# Designing a minibinder for a bacterial YbaK domain protein

The target is a bacterial YbaK/aminoacyl-tRNA synthetase-associated domain-containing protein.

Target sequence: MSSDIAQRVQNALAELQAEFTVVDIDPAFTHTADFCARYGYSPEQSANAIVVASKRPLGHNAVCLATAITRLDVNRRVRGLLGVRKLSFASAELTTHLTGMEIGGVTPFGLPEDLPVYVDARIMSLDEIIVGGGNRSTKVSVNPEVFDRMPSVSIIEDLANPLPEPSAGGAA

Starting binder sequence: GPLTLPEFQYYLDAYGLAPDLQTTEVTPEQIQKMKESMAEFLKRIDALDDGDDDEEKQRKIEELEEELEEVLEALQ

Predicted starting complex, target first:
């Protein structure tokens, strides 16, 4: 089952004529901070594909892609793009239902046609990103130029914002 | 229901949070407390009044995110 989704992702990339490589991982290290530390990847090149789902009205969903050093602007930027009153990250159950992918393994490739993809514009300045591979044991390294060939993708300025610097006064 | 470990990891990624769960001496008990803190945070986010204007709602979200980050940091 999980190998089927990884193959679908790789078939989609091949059909796009993407320059990509497959990275097999231990599922225990799927969380981006753990992955970067264990496998030697940079958080700046690690991108998370996260499903957002509308609550008012229901049924307006999208996949948002942003690097691990940023935080998606769900309440203002993404909600505005979808034109809904209330938006949140999708539950794990809804995420797997909409994508056919395991949570923590979602990727912008191989998605249903009716699921729009928003890509943070900062990603387009990179020559390589690491994203999910559809399951929890696979990631994909890819040149983000491929997004220019994907009709479902919109490149969005400030889809995400840089994470705040750690507090200097963190001592109690 | 209680968050599973994959669900907790998913939300850590979604909110851009980076506790280093596998490369530190974080115990299963500490992970469980982190999961409980995340679940409470998610309830509070979901309960926010969508009648507030965008700026006020965003400020409340940021306060909740900051609280969560502080709790997770203290549990490491």
């Amino acid at each position: 089952m999980s190998s089927d989704i990884a193959q679908r992702v790789q078939n989609a990339l091949a059909e796009l004529q993407a320059e990509f490589t497959v990275v097999d991982i231990d599922p225990a290290f799927t969380h981006t901070a753990d992955f970067c530390a264990r496998y030697g990847y940079s958080p700046e090149q690690s991108a998370n594909a996260i499903v957002v789902a509308s609550k008012r009205p229901l049924g307006h969903n999208a996949v948002c892609l942003a690097t691990a050093i940023t935080r998606l602007d769900v309440n203002r930027r993404v909600r505005g793009l979808l034109g809904v009153r209330k938006l949140s990250f999708a539950s794990a159950e809804l995420t797997t239902h909409l994508t056919g992918m395991e949570i923590g393994g979602v990727t912008p490739f191989g998605l249903p046609e009716d699921l729009p993809v928003y890509v943070d514009a900062r990603i387009m300045s990179l020559d390589e990103i690491i994203v999910g591979g559809g399951n929890r044991s696979t990631k994909v390294s890819v040149n983000p130029e491929v997004f220019d060939r994907m009709p479902s993708v919109s490149i969005i300025e400030d889809l995400a914002n840089p994470l705040p610097e750690p507090s200097a006064g963190g001592a109690a | 229901g209680p968050l599973t470990l994959p669900e907790f990891q998913y939300y850590l990624d979604a909110y851009g949070l980076a506790p280093d769960l596998q490369t530190t001496e974080v115990t299963p008990e500490q992970i469980q407390k982190m999961k409980e803190s995340m679940a409470e945070f998610l309830k509070r986010i979901d309960a926010l009044d969508d009648g507030d204007d965008d700026e006020e709602k965003q400020r409340k979200i940021e306060e909740l995110e900051e609280e969560l980050e502080e709790v997770l940091e203290a549990l490491q």

Every structure and outcome here is a computed prediction, and none is a laboratory measurement.

## p.Pro6Trp and p.Asp50Tyr

Q: In the starting design, the initial template, Pro6 in the first helix rests against the target's Arg136, and the loop residue Asp50 packs and forms a salt bridge with the target's Arg56. With p.Pro6Trp and p.Asp50Tyr, is the variant predicted to bind more tightly than the template?

A: No, far less tightly, and the template stays. The variant has no reliable modelled position on the target, so its contacts cannot be read. Added aromatic bulk or the lost negative charge could be responsible, but the replacements cannot be judged separately.

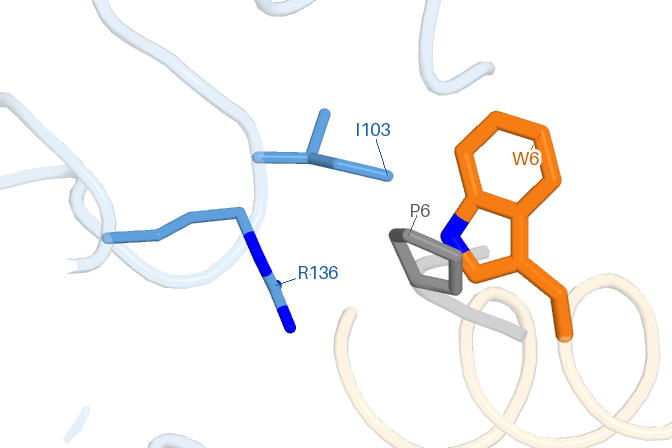
Binder p.Pro6Trp, laid onto the template's pose near target Ile103 and Arg136, with the old side chain gray, the new one orange and target residues blue. These views use one predicted model apiece and draw its polar contacts as dashes; the discussion ignores those that don't recur across predictions.

## p.Glu70Arg

Q: Glu70, in the binder's third helix, has no lasting contact with the target. Could p.Glu70Arg boost the predicted affinity?

A: No, binding likely stays level, and the template is unchanged. Arg70 does not engage the target either, which probably explains why reversing the charge matters so little.

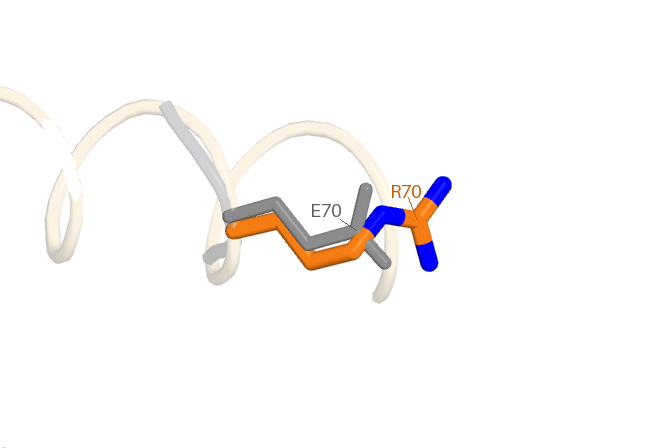
Binder p.Glu70Arg, with no target residue near enough to draw.

## p.Ala18Gln

Q: Ala18, in the loop after the binder's first helix, only grazes the target's His31 and Ala33. Would p.Ala18Gln hurt the binder's modelled grip?

A: No, it should hold steady, and the replacement is not kept. Gln18 packs against the target's Ala33 and hydrogen-bonds to its backbone. The new bond may simply offset those the amide would otherwise make with water.

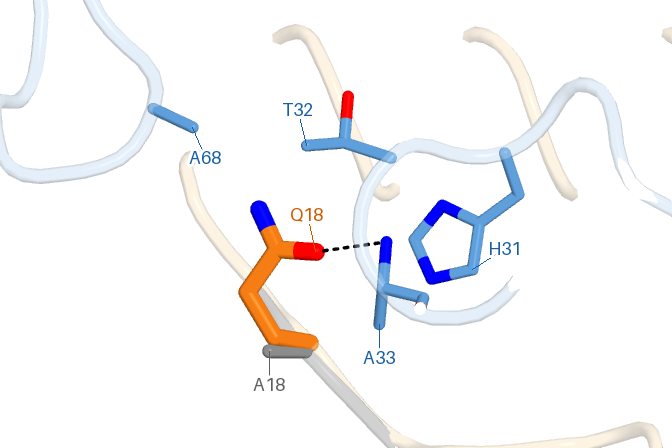
Binder p.Ala18Gln beside target His31, Thr32, Ala33 and Ala68.

## p.Lys57Glu and p.Glu65Gln

Q: In the binder's third helix, Lys57 lies against the target's Asn75, and Glu65 forms a salt bridge with the target's Arg71. Is the variant with p.Lys57Glu and p.Glu65Gln expected to bind more tightly than the template?

A: Yes, more tightly, and it becomes the template. Glu57 still touches Asn75 and adds a salt bridge to the target's Lys86, while Gln65 only brushes Arg71. Elsewhere, the binder's Gly16 backbone bonds to Arg71 and its Pro19 meets the target's Leu163, although its Asp13 loses hydrogen bonds to the target's Thr32.

Removing a lysine from beside the target's positively charged Arg79 and Lys86 plausibly helps. Because the replacements arrive together, neither can claim the gain.

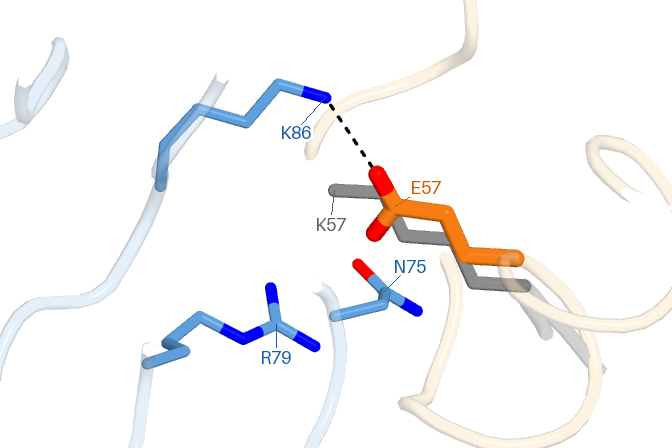
Binder p.Lys57Glu beside target Asn75, Arg79 and Lys86.

## p.Pro19Lys

Q: The binder's loop residue Pro19 now sits against the target's Leu163. Could p.Pro19Lys raise the predicted affinity?

A: No, binding likely stays level, so the template keeps proline. Lys19 also packs against Leu163, suggesting that its hydrocarbon stem can stand in for the ring.

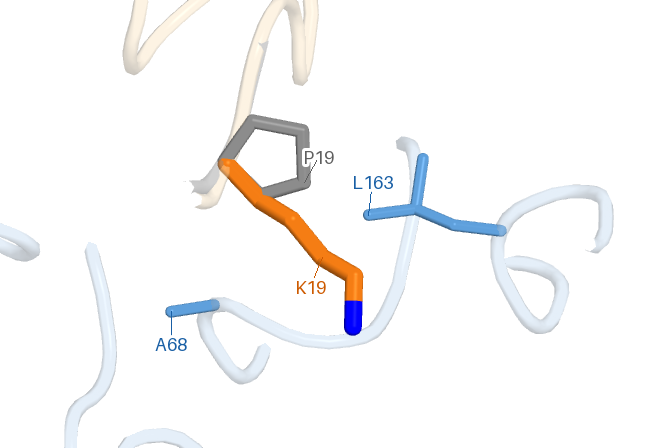
Binder p.Pro19Lys beside target Ala68 and Leu163.

## p.Glu57Ala

Q: Glu57, in the binder's third helix, touches the target's Asn75 and pairs with its Lys86. Would p.Glu57Ala weaken the modelled grip?

A: No, it should hold steady, and the template is retained. Ala57 makes no persistent contact, while the binder's Gln58 picks up a hydrogen bond to Asn75. The salt bridge appears dispensable, so the earlier gain may owe more to removing lysine or to the change at binder position 65.

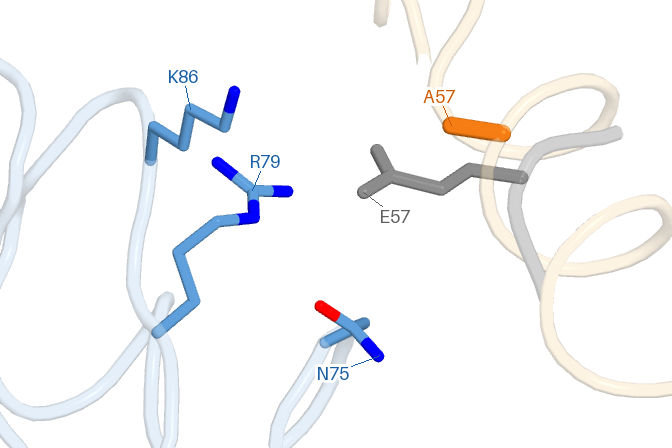
Binder p.Glu57Ala beside target Asn75, Arg79 and Lys86.

## p.Ala14Leu and p.Gln58Arg

Q: Ala14, in the binder's first helix, nestles against the target's Ile50 and Phe89, and Gln58 in the third helix lies along the target's Arg76. With p.Ala14Leu and p.Gln58Arg, is the variant predicted to bind more tightly than the template?

A: No, far less tightly, and both replacements are dropped. Leu14 keeps the same hydrophobic partners, but Arg58 puts a positive charge next to Arg76. The binder shifts: its Tyr10 leaves Ile50, and its Tyr15 backbone loses a hydrogen bond to the target's Arg71. Crowding by leucine, repulsion between the arginines, or both could explain the loss.

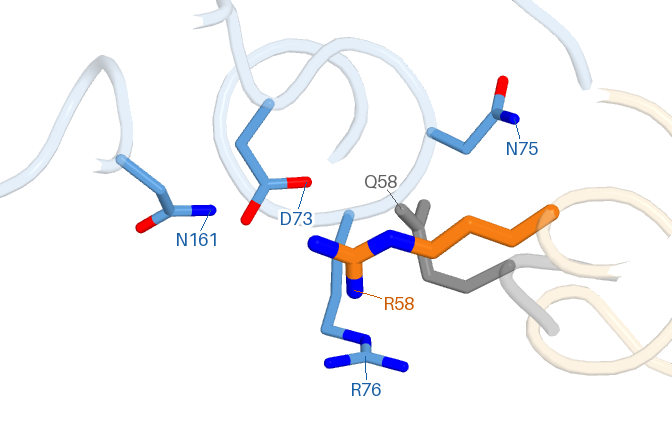
Binder p.Gln58Arg beside target Asp73, Asn75, Arg76 and Asn161.

## p.Leu17Ala and p.Asp50Ser

Q: In the binder's loops, Leu17 skims the target's Arg71, while Asp50 packs and forms a salt bridge with the target's Arg56. Could p.Leu17Ala with p.Asp50Ser boost the predicted affinity?

A: No, binding likely falls sharply, and the template stands. Ala17 still skims Arg71. Ser50 rests against the target's Lys86 instead of Arg56, and the binder's Glu57 loses its bridge to Lys86.

Both variants lacking Asp50 fare much worse, which hints that an acid suits this basic patch. Each carries another replacement, however, and here the smaller residue 17 might also leave its loop less well supported.

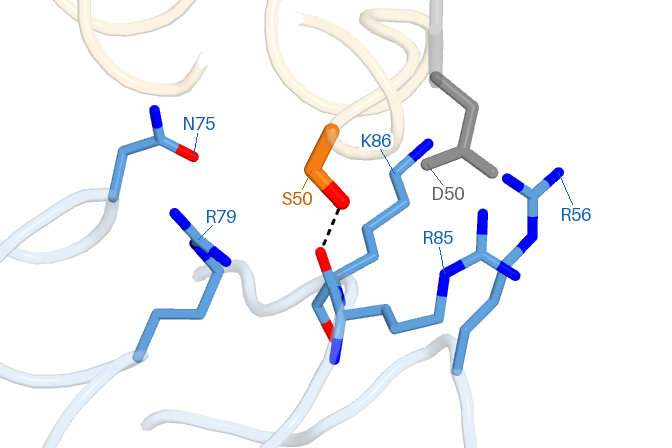
Binder p.Asp50Ser beside target Arg56, Asn75, Arg79, Arg85 and Lys86.

## p.Glu57Gln

Q: The template's Glu57, in the third helix, contacts the target's Asn75 and bridges to its Lys86. Would p.Glu57Gln hurt the computed grip?

A: No, it should hold steady, and glutamate stays. Gln57 gives up the salt bridge and hydrogen-bonds to Asn75, while the binder's Asp54 comes to rest against the target's Arg76. With glutamate, alanine and glutamine faring alike, this position does not seem to need a negative charge.

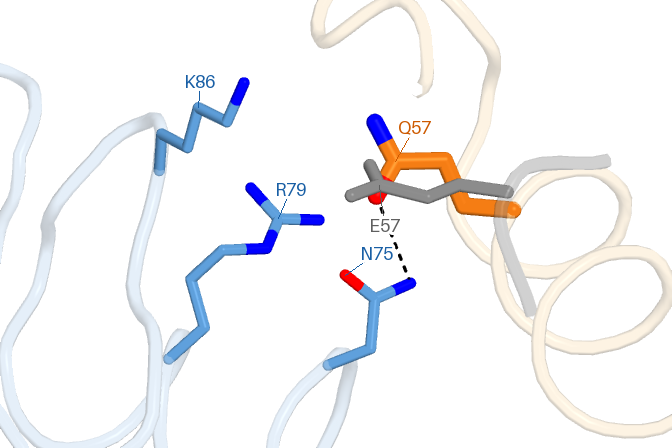
Binder p.Glu57Gln beside target Asn75, Arg79 and Lys86.

## p.Asp13Glu

Q: Asp13, in the binder's first helix, hydrogen-bonds to the target's His31 and packs against its Asn48. Is the p.Asp13Glu variant expected to bind more tightly than the template?

A: Yes, more tightly, and it becomes the template. Glu13 keeps those contacts, packs against His31 too, and hydrogen-bonds to the side chain and backbone of the target's Thr32. Farther away, the binder's Asp49 pairs with the target's Lys55, and its Gln58 bonds to the target's Asn75.

This replacement is isolated and preserves the charge, so reach is the likely reason. Aspartate contacts Thr32 in only some designs, and an extra methylene may make the fit easier.

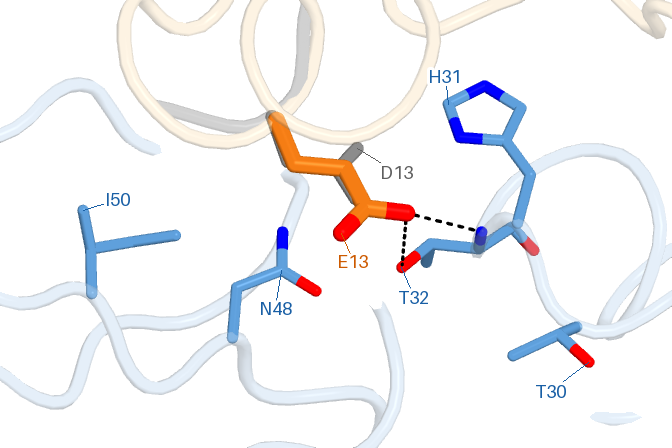
Binder p.Asp13Glu beside target Thr30, His31, Thr32, Asn48 and Ile50.

## p.Gln65Asn

Q: Gln65, in the binder's third helix, makes only glancing contact with the target's Arg71. Could p.Gln65Asn boost the predicted affinity?

A: No, it likely reduces binding, so the template keeps glutamine. Asn65 has no stable target contact. Along the same helix, the binder's Asp54, Glu55 and Glu57 lose salt bridges to the target's Arg79, Arg76 and Lys86, respectively, though the binder's Asp50 regains one with the target's Arg56.

Losing so faint a contact hardly explains the result. Asparagine favors helices less than glutamine or glutamate does, and may unsettle this one.

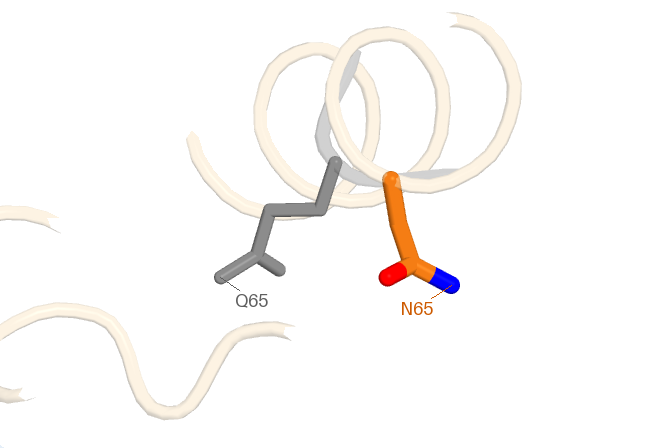
Binder p.Gln65Asn, with the template laid onto the variant's pose and no target residue near enough to draw.

## p.Gln9Trp and p.Thr23Lys

Q: Gln9, in the binder's first helix, lies against the target's His31 and hydrogen-bonds to its Arg136. The binder's loop residue Thr23 bonds to the target's Asp34 through its side chain and backbone. Would p.Gln9Trp with p.Thr23Lys hurt the modelled grip?

A: Yes, it would weaken it greatly, and neither replacement is kept. Trp9 still touches His31 but loses the bond to Arg136, and Lys23 finds no steady partner despite Asp34's opposite charge. The binder's Leu12 also leaves His31, and Glu13 loses its hydrogen bond there. Larger side chains probably disrupt a closely fitted polar network, though the blame cannot be divided.

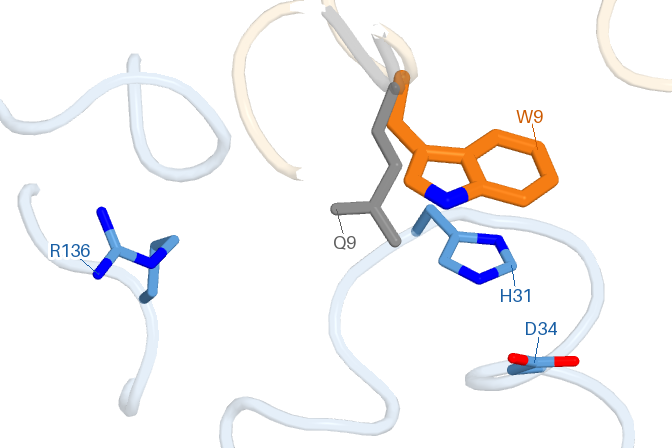
Binder p.Gln9Trp beside target His31, Asp34 and Arg136.

## p.Glu55Gln

Q: Glu55, in the binder's third helix, forms a salt bridge with the target's Arg76. Is the p.Glu55Gln variant predicted to bind more tightly than the template?

A: No, about as tightly, and the template stays. Gln55 only brushes Arg76, and the bridge from binder Asp49 to target Lys55 also disappears. The binder's Glu62, which also pairs with Arg76 in the template, may cushion the loss.

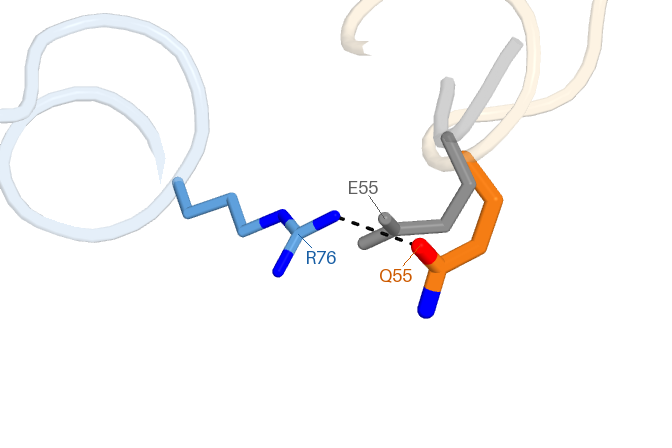
Binder p.Glu55Gln beside target Arg76.

## p.Leu21Met and p.Gly51Asn

Q: In the binder's loops, Leu21 grazes the target's His31 and Ala33, and the Gly51 backbone hydrogen-bonds to the target's Lys86. Could p.Leu21Met with p.Gly51Asn raise the predicted affinity?

A: No, binding likely stays level, and neither is carried forward. Met21 grazes the same residues, while Asn51 has no lasting contact. The binder's Gln22 leaves Ala33, and its Asp49 parts from the target's Lys55. The lost contacts seem to contribute little.

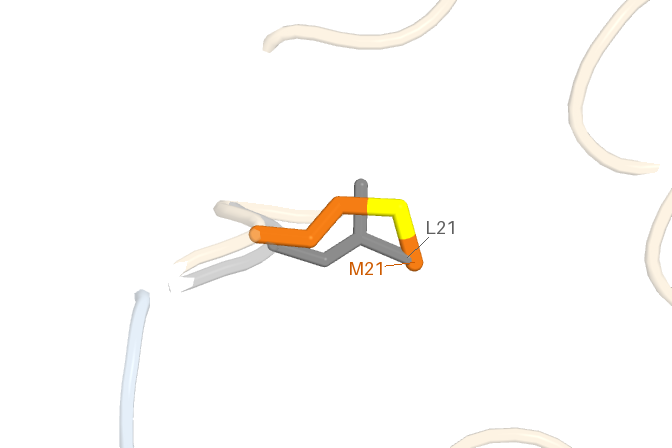
Binder p.Leu21Met, with no target residue near enough to draw.

## p.Gly16Gln

Q: Gly16, just past the binder's first helix, hydrogen-bonds through its backbone to the target's Arg71. Would p.Gly16Gln hurt the computed grip?

A: No, it should hold steady, and the template keeps glycine. Gln16 preserves that bond, packs against the target's Ala68, Arg71 and Leu163, and bonds to the backbone of its Ala68 and Thr70. The added contacts do not explain the level result, though giving up glycine's backbone freedom may offset them.

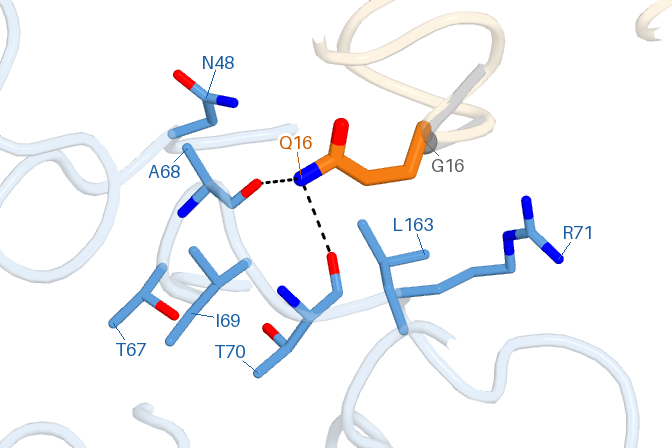
Binder p.Gly16Gln beside target Asn48, Thr67, Ala68, Ile69, Thr70, Arg71 and Leu163.

## The best design

The best design carries p.Asp13Glu, p.Lys57Glu and p.Glu65Gln. It has a confidently modelled interface and is predicted to bind far better than the starting design.

Final binder sequence: GPLTLPEFQYYLEAYGLAPDLQTTEVTPEQIQKMKESMAEFLKRIDALDDGDDDEEEQRKIEELQEELEEVLEALQ

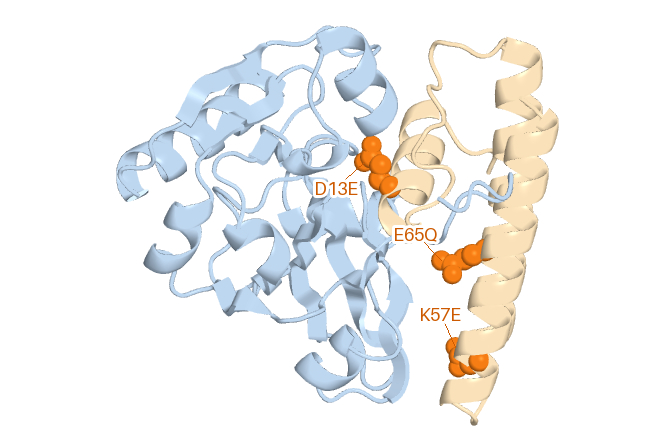
The final complex, with the target pale blue, the binder pale orange and side chains that differ from the start shown as orange spheres.

## What this target wants from a binder

The predictions favor a first helix with aromatic Tyr10, small Ala14 and aromatic Tyr15 against the target's hydrophobic Ile50, Phe89 and Ile103. Beside these, they favor glutamate over aspartate at binder position 13, reaching the target's His31 and Thr32. The binder's polar Gln9 bonds to the target's Arg136, and its Thr23 and Thr24 bond to the target's Asp34.

Facing the target's basic Lys55, Arg56, Arg71, Arg76, Arg79 and Lys86, the predictions favor a broadly acidic binder surface, including Asp46, Asp50, Asp54, Glu62 and Glu69. Binder positions 55 and 57 can each turn neutral at little cost, while position 65 prefers glutamine to asparagine.

Changes to avoid, on the evidence of paired replacements only, are extra bulk at binder positions 6, 9 and 14, lysine at 23, arginine at 58, alanine at 17 and loss of Asp50. Extra contacts from binder positions 16 and 18 bring no predicted gain.